Biochemist: The target is Translation elongation factor-like protein.

Target sequence: MANTKLGTITHYYDKIGVGVVDVLAPIKVGDKVKITGSNEFEQEITSMQIEHENIDTAKKGDQVGLKIDQSVKEGDELYKIK

Starting antibody Fv: VH: QVQLQQSGADLVRPGASVKLSCTASGFTITKSFIHWVKQRPEQGLEWIGRIRPSDGDTKYAPKFQDKATLTADTSSNTAYLQLSSLTSEDTAVYYCGRGGAMSSWGQGTTLTVSS VL: DIVMTQSQKLMSTSVGDRVSITCKASQIVGYDLAWYQQKPGQSPKPLIYLAFIRHTGVPDRFTGSGSGTDFTLTINNVQSDDLADYFCLQYHNKLKTFGAGTKLELK

Nothing here is measured: all structures and effects on binding are a model's predictions.

Numbering each chain sequentially, what does heavy S54R do?

Structural biologist: Heavy S54, in CDR-H2, has no lasting contact with the target. Predicted affinity is essentially unchanged, so the starting design remains the running best. The arginine forms a salt bridge with target D62 but lies against the positive target K59, so attraction and repulsion may cancel.

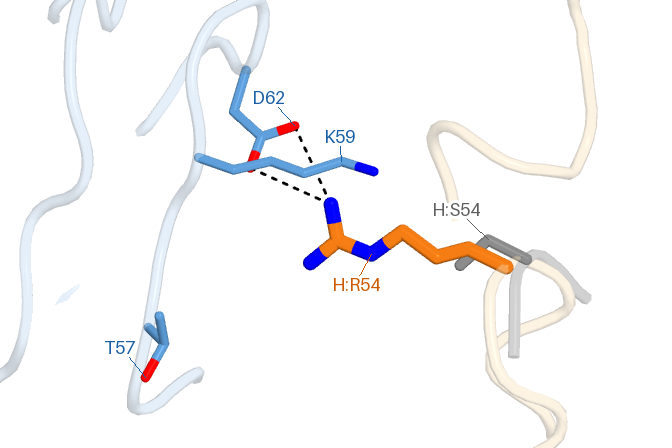
Heavy S54R near target T57, K59 and D62, with the old side chain gray, the new one orange and target residues blue. In every panel, a dashed line is a polar contact in that particular model; the description keeps to bonds found in a majority of the models.

Biochemist: What about light Y49S with light L50I?

Structural biologist: Light Y49, in the framework, rests against target H52, while light L50 in CDR-L2 touches target I16 and H52. The pair is predicted to be tolerated, without benefit, and is not kept. Serine only grazes target H52, and isoleucine holds that histidine but loses target I16, suggesting the original packing contributes little.

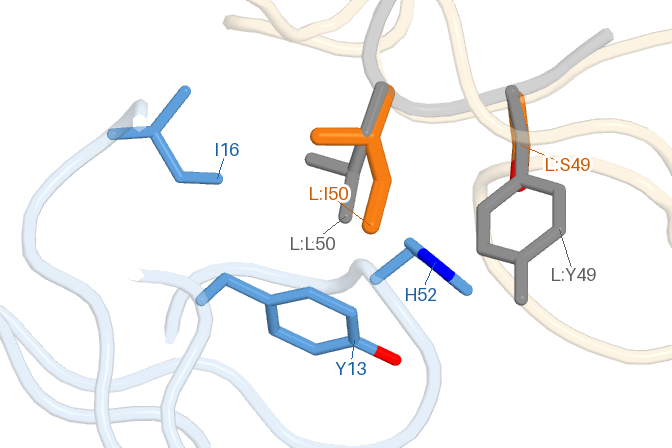
Light Y49S and L50I with target Y13, I16 and H52.

Biochemist: And heavy H35Y with light I53L?

Structural biologist: Heavy H35 in CDR-H1 hydrogen-bonds to target E53, and light I53 in CDR-L2 touches target Y13. Predicted affinity falls. Both replacements keep those contacts, and heavy R98 gains packing against target E51. However, heavy S32 loses its packing there, and hydrogen bonds vanish from light D32 to target Q49 and from light H92 to target N54. The bulkier tyrosine may shift the interface, though neither substitution is isolated.

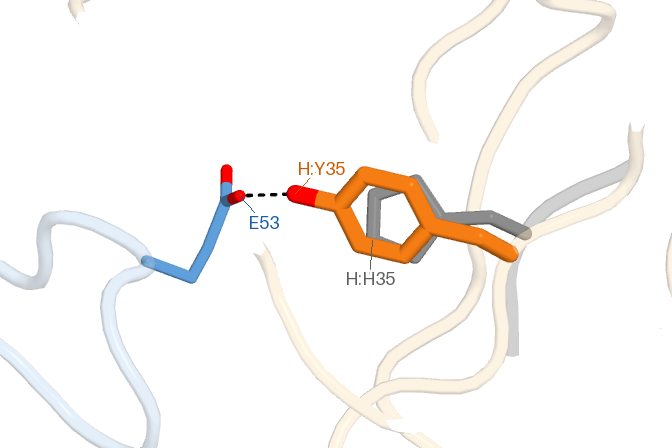
Heavy H35Y beside target E53.

Biochemist: How do heavy F33Y, heavy R98Y and light F52H fare together?

Structural biologist: Heavy F33 in CDR-H1 lies against target I50 and E53, heavy R98 in CDR-H3 makes a salt bridge with target E51, and light F52 in CDR-L2 touches target K15 and I16. This variant is far less likely to bind, by the model. It cannot be placed reliably, so its contacts are unknown. Losing the arginine's charge is a plausible cause, but any of the three could contribute.

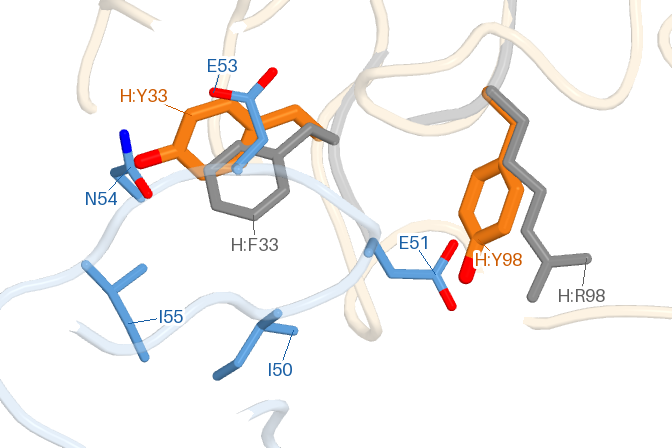
Heavy F33Y and R98Y, overlaid on the running best's pose, with target I50, E51, E53, N54 and I55.

Biochemist: Suppose heavy S54R comes with light F52M?

Structural biologist: The serine has no steady partner, and the phenylalanine touches target K15 and I16. Predicted affinity rises, and both substitutions enter the running best. The arginine again meets target D62 and K59, while methionine keeps the ring's partners. Since heavy S54R alone is neutral, the gain probably comes from the flexible methionine fitting better, alone or in concert with the arginine.

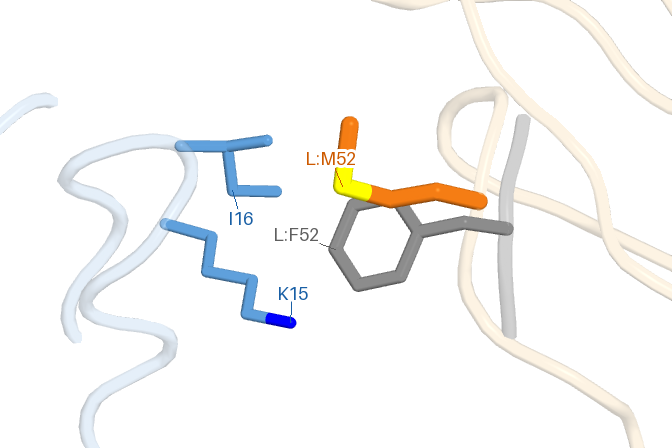
Light F52M with target K15 and I16.

Biochemist: What happens with heavy S32R, heavy F33Y and light Y49I?

Structural biologist: Heavy S32 in CDR-H1 nestles against target E51 and hydrogen-bonds to it. Heavy F33 covers target I50 and E53, and light Y49 meets target H52. The combination is predicted to be severely damaging, and no dependable binding arrangement emerges. Arginine may crowd the serine's space. Heavy F33Y now features in two badly weakened variants, which makes it suspect without proving it responsible.

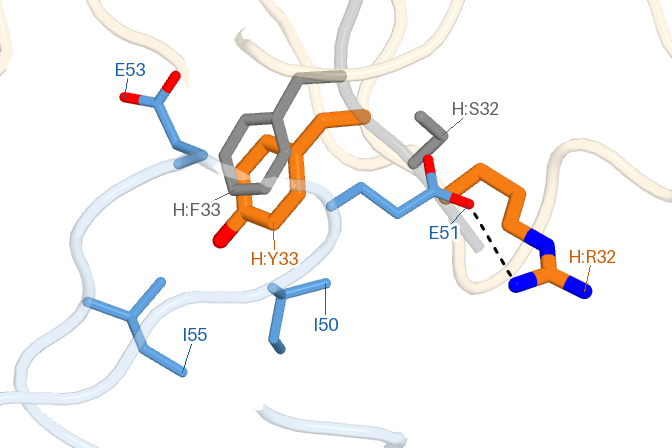
Heavy S32R and F33Y near target I50, E51, E53 and I55.

Biochemist: And heavy D55N with heavy A101S?

Structural biologist: Heavy D55 in CDR-H2 makes no persistent contact, while heavy A101 in CDR-H3 sits against target H52. Binding becomes less likely, by the model. Serine keeps that contact, but light Y49 loses target H52, light D32 loses its bond to target Q49, and packing against target E51 passes from heavy S32 to heavy R98. The added hydroxyl may disturb a snug fit, though the two effects are not separated.

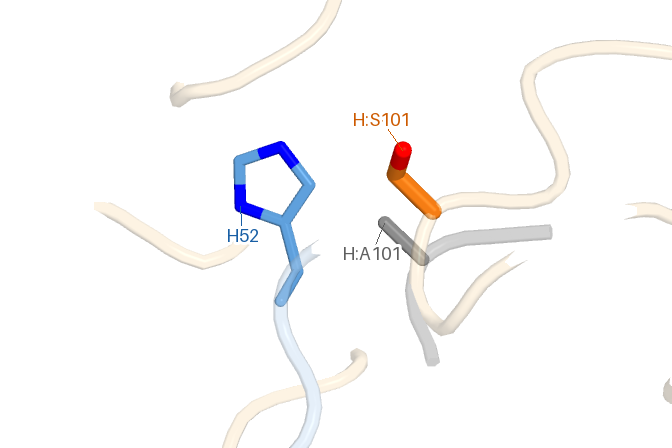
Heavy A101S beside target H52.

Biochemist: What does light K96R do by itself?

Structural biologist: Light K96 in CDR-L3 forms a salt bridge with target E53. Predicted affinity falls sharply. Arginine retains the bridge, and only the packing of heavy S32 against target E51 disappears, so the contacts do not explain so large a drop. Perhaps the broader charged group fits poorly here.

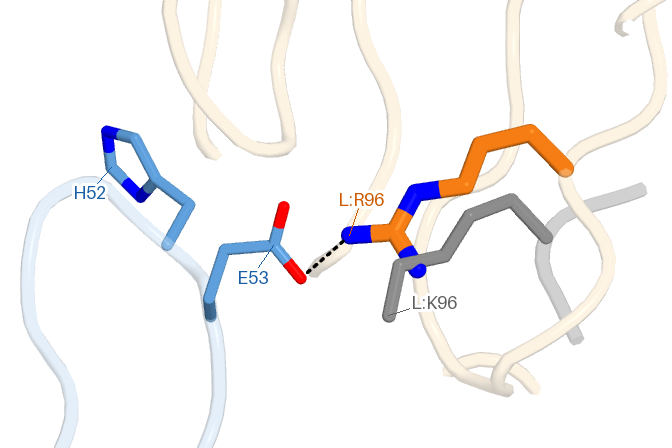
Light K96R with target H52 and E53.

Biochemist: How about heavy R52Y?

Structural biologist: Heavy R52 in CDR-H2 just brushes target I50, I55 and D62. This step is predicted to be damaging. Tyrosine keeps only a faint contact with target I50. The arginine's charge may help near acidic target D62 even without a stable salt bridge.

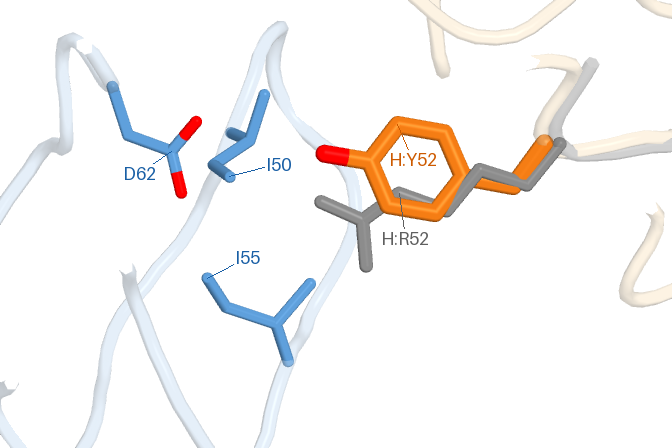
Heavy R52Y near target I50, I55 and D62.

Biochemist: What follows from heavy S32V with heavy H35L?

Structural biologist: The serine and histidine hydrogen-bond to target E51 and E53, respectively. Predicted affinity falls, leaving the running best as it is. Valine still touches target E51, and leucine scarcely reaches target E53. Neither side chain can donate a hydrogen bond, which probably leaves the glutamates less well satisfied.

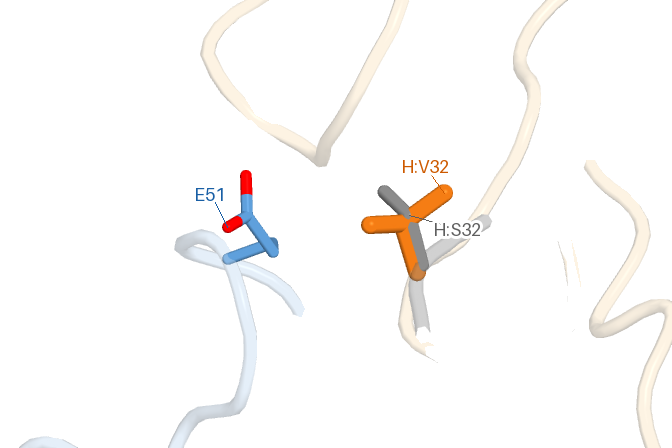
Heavy S32V beside target E51.

Biochemist: And light L50A?

Structural biologist: The leucine lies against target I16 and H52. Its replacement is predicted to be advantageous and joins the running best. Alanine only skims target I16, but light D32 in CDR-L1 gains a hydrogen bond to target N54. Removing an awkwardly shaped branched side chain may let the neighboring loops settle.

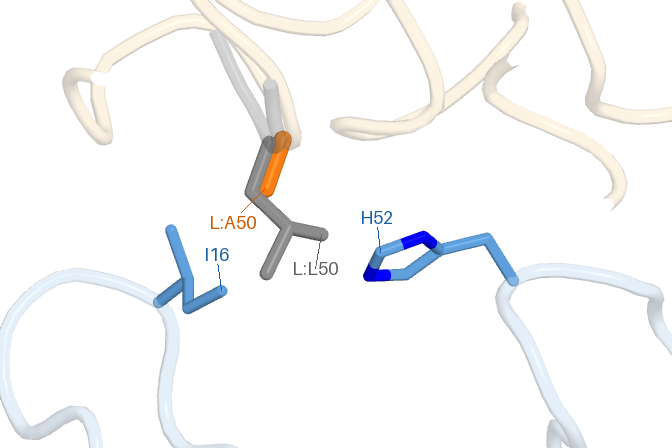
Light L50A with target I16 and H52.

Biochemist: What about heavy D55N, light A50W and light L95V together?

Structural biologist: Light A50 has just that glancing contact with target I16, and neither heavy D55 nor light L95, in CDR-L3, steadily engages the target. Predicted affinity rises, and all three are carried forward. Tryptophan spreads across target Y13, I16, V18 and H52 and hydrogen-bonds to target Q49, while the other two still lack partners. The flat indole is the likeliest contributor, although this step does not isolate it. Given the alanine result, shape seems to matter more here than size alone.

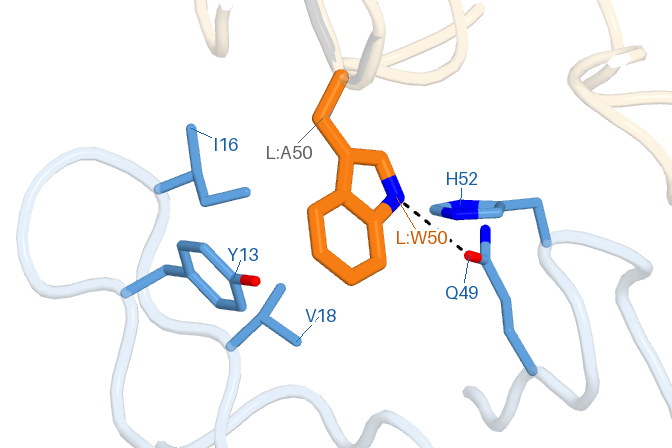
Light A50W with target Y13, I16, V18, Q49 and H52.

Biochemist: What does heavy G100H do?

Structural biologist: Heavy G100 in CDR-H3 makes a backbone-to-backbone hydrogen bond with target E51. By the model, the variant is much less likely to bind, and its position on the target is uncertain. Such a close backbone approach may leave no room for a side chain.

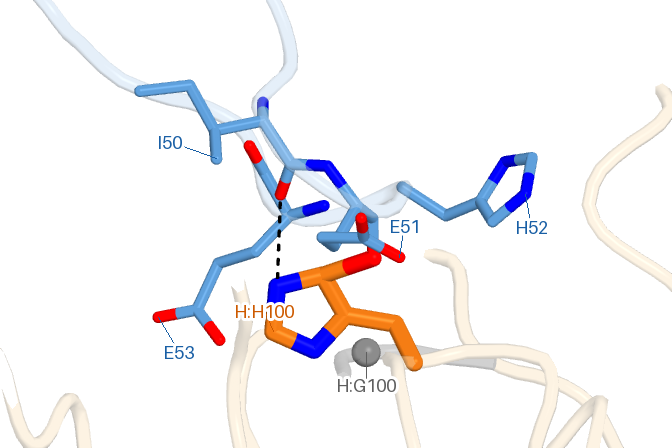
Heavy G100H near target I50, E51, H52 and E53.

Biochemist: And heavy G100D?

Structural biologist: This replaces the same glycine, bonded to the backbone of target E51. Predicted affinity again falls steeply, with no trustworthy structure to inspect. Nearby target glutamates could repel aspartate, but the histidine result suggests a shared cause: crowding, or a backbone shape that favors glycine.

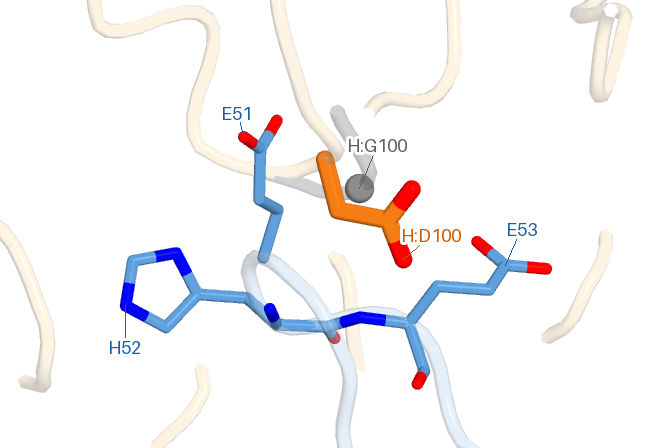
Heavy G100D near target E51, H52 and E53.

Biochemist: How does light Y31F fare?

Structural biologist: Light Y31 in CDR-L1 leans on target I16. Predicted affinity holds steady, so the substitution is not adopted. Phenylalanine makes the same contact, implying that the hydroxyl is dispensable.

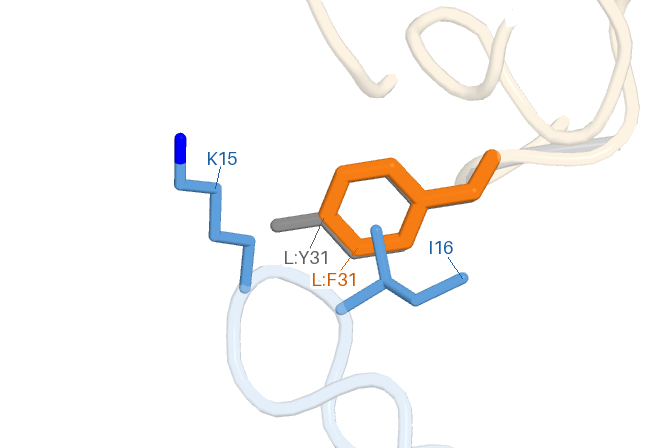
Light Y31F with target K15 and I16.

Biochemist: And light Y31I?

Structural biologist: The starting point is again tyrosine against target I16. The change is predicted to be tolerated, with no clear gain, and the running best keeps tyrosine. Isoleucine preserves the contact, and light I53 now also reaches target I16, while light M52 loses target K15. Hydrophobic contact apparently suffices without a ring.

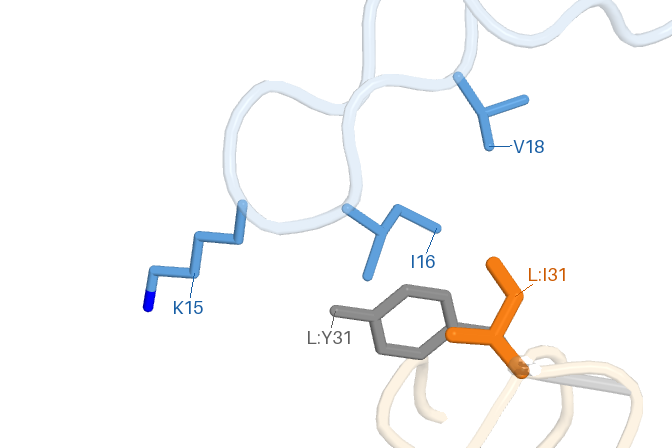
Light Y31I with target K15, I16 and V18.

Biochemist: Which design is best overall?

Structural biologist: The one carrying heavy S54R and D55N with light L50W, F52M and L95V. Its predicted affinity is far above the starting design's, and its interface is modelled with confidence.

Final sequence: VH: QVQLQQSGADLVRPGASVKLSCTASGFTITKSFIHWVKQRPEQGLEWIGRIRPRNGDTKYAPKFQDKATLTADTSSNTAYLQLSSLTSEDTAVYYCGRGGAMSSWGQGTTLTVSS VL: DIVMTQSQKLMSTSVGDRVSITCKASQIVGYDLAWYQQKPGQSPKPLIYWAMIRHTGVPDRFTGSGSGTDFTLTINNVQSDDLADYFCLQYHNKVKTFGAGTKLELK

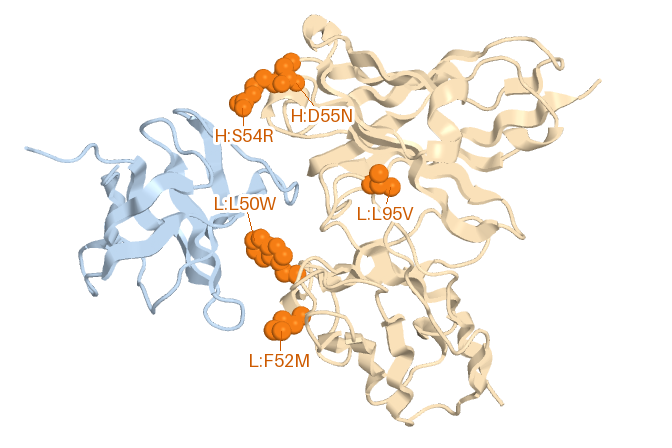
The whole final complex, with the target pale blue, the binder pale orange and side chains that differ from the start as orange spheres.

Biochemist: So what does this target want from a binder?

Structural biologist: The predictions favor positive charges and hydrogen-bond donors around two glutamates. Target E51 takes heavy S32, heavy R98 and the backbone of heavy G100. Target E53 takes heavy H35, heavy R50 and light K96, with heavy F33 packed alongside.

For the patch around target Y13, I16 and V18, they favor a broad tryptophan at light 50 and a flexible methionine at light 52, though each arrives with other substitutions. Light 31 accepts aromatic or aliphatic hydrophobic side chains, while light D32 supplies hydrogen bonds to target Q49 and N54.

The predictions argue against adding a side chain at heavy G100, exchanging light K96 even for arginine, or replacing heavy R52 with tyrosine. On evidence from combined substitutions only, they also discourage enlarging or removing the polar groups that meet the two target glutamates.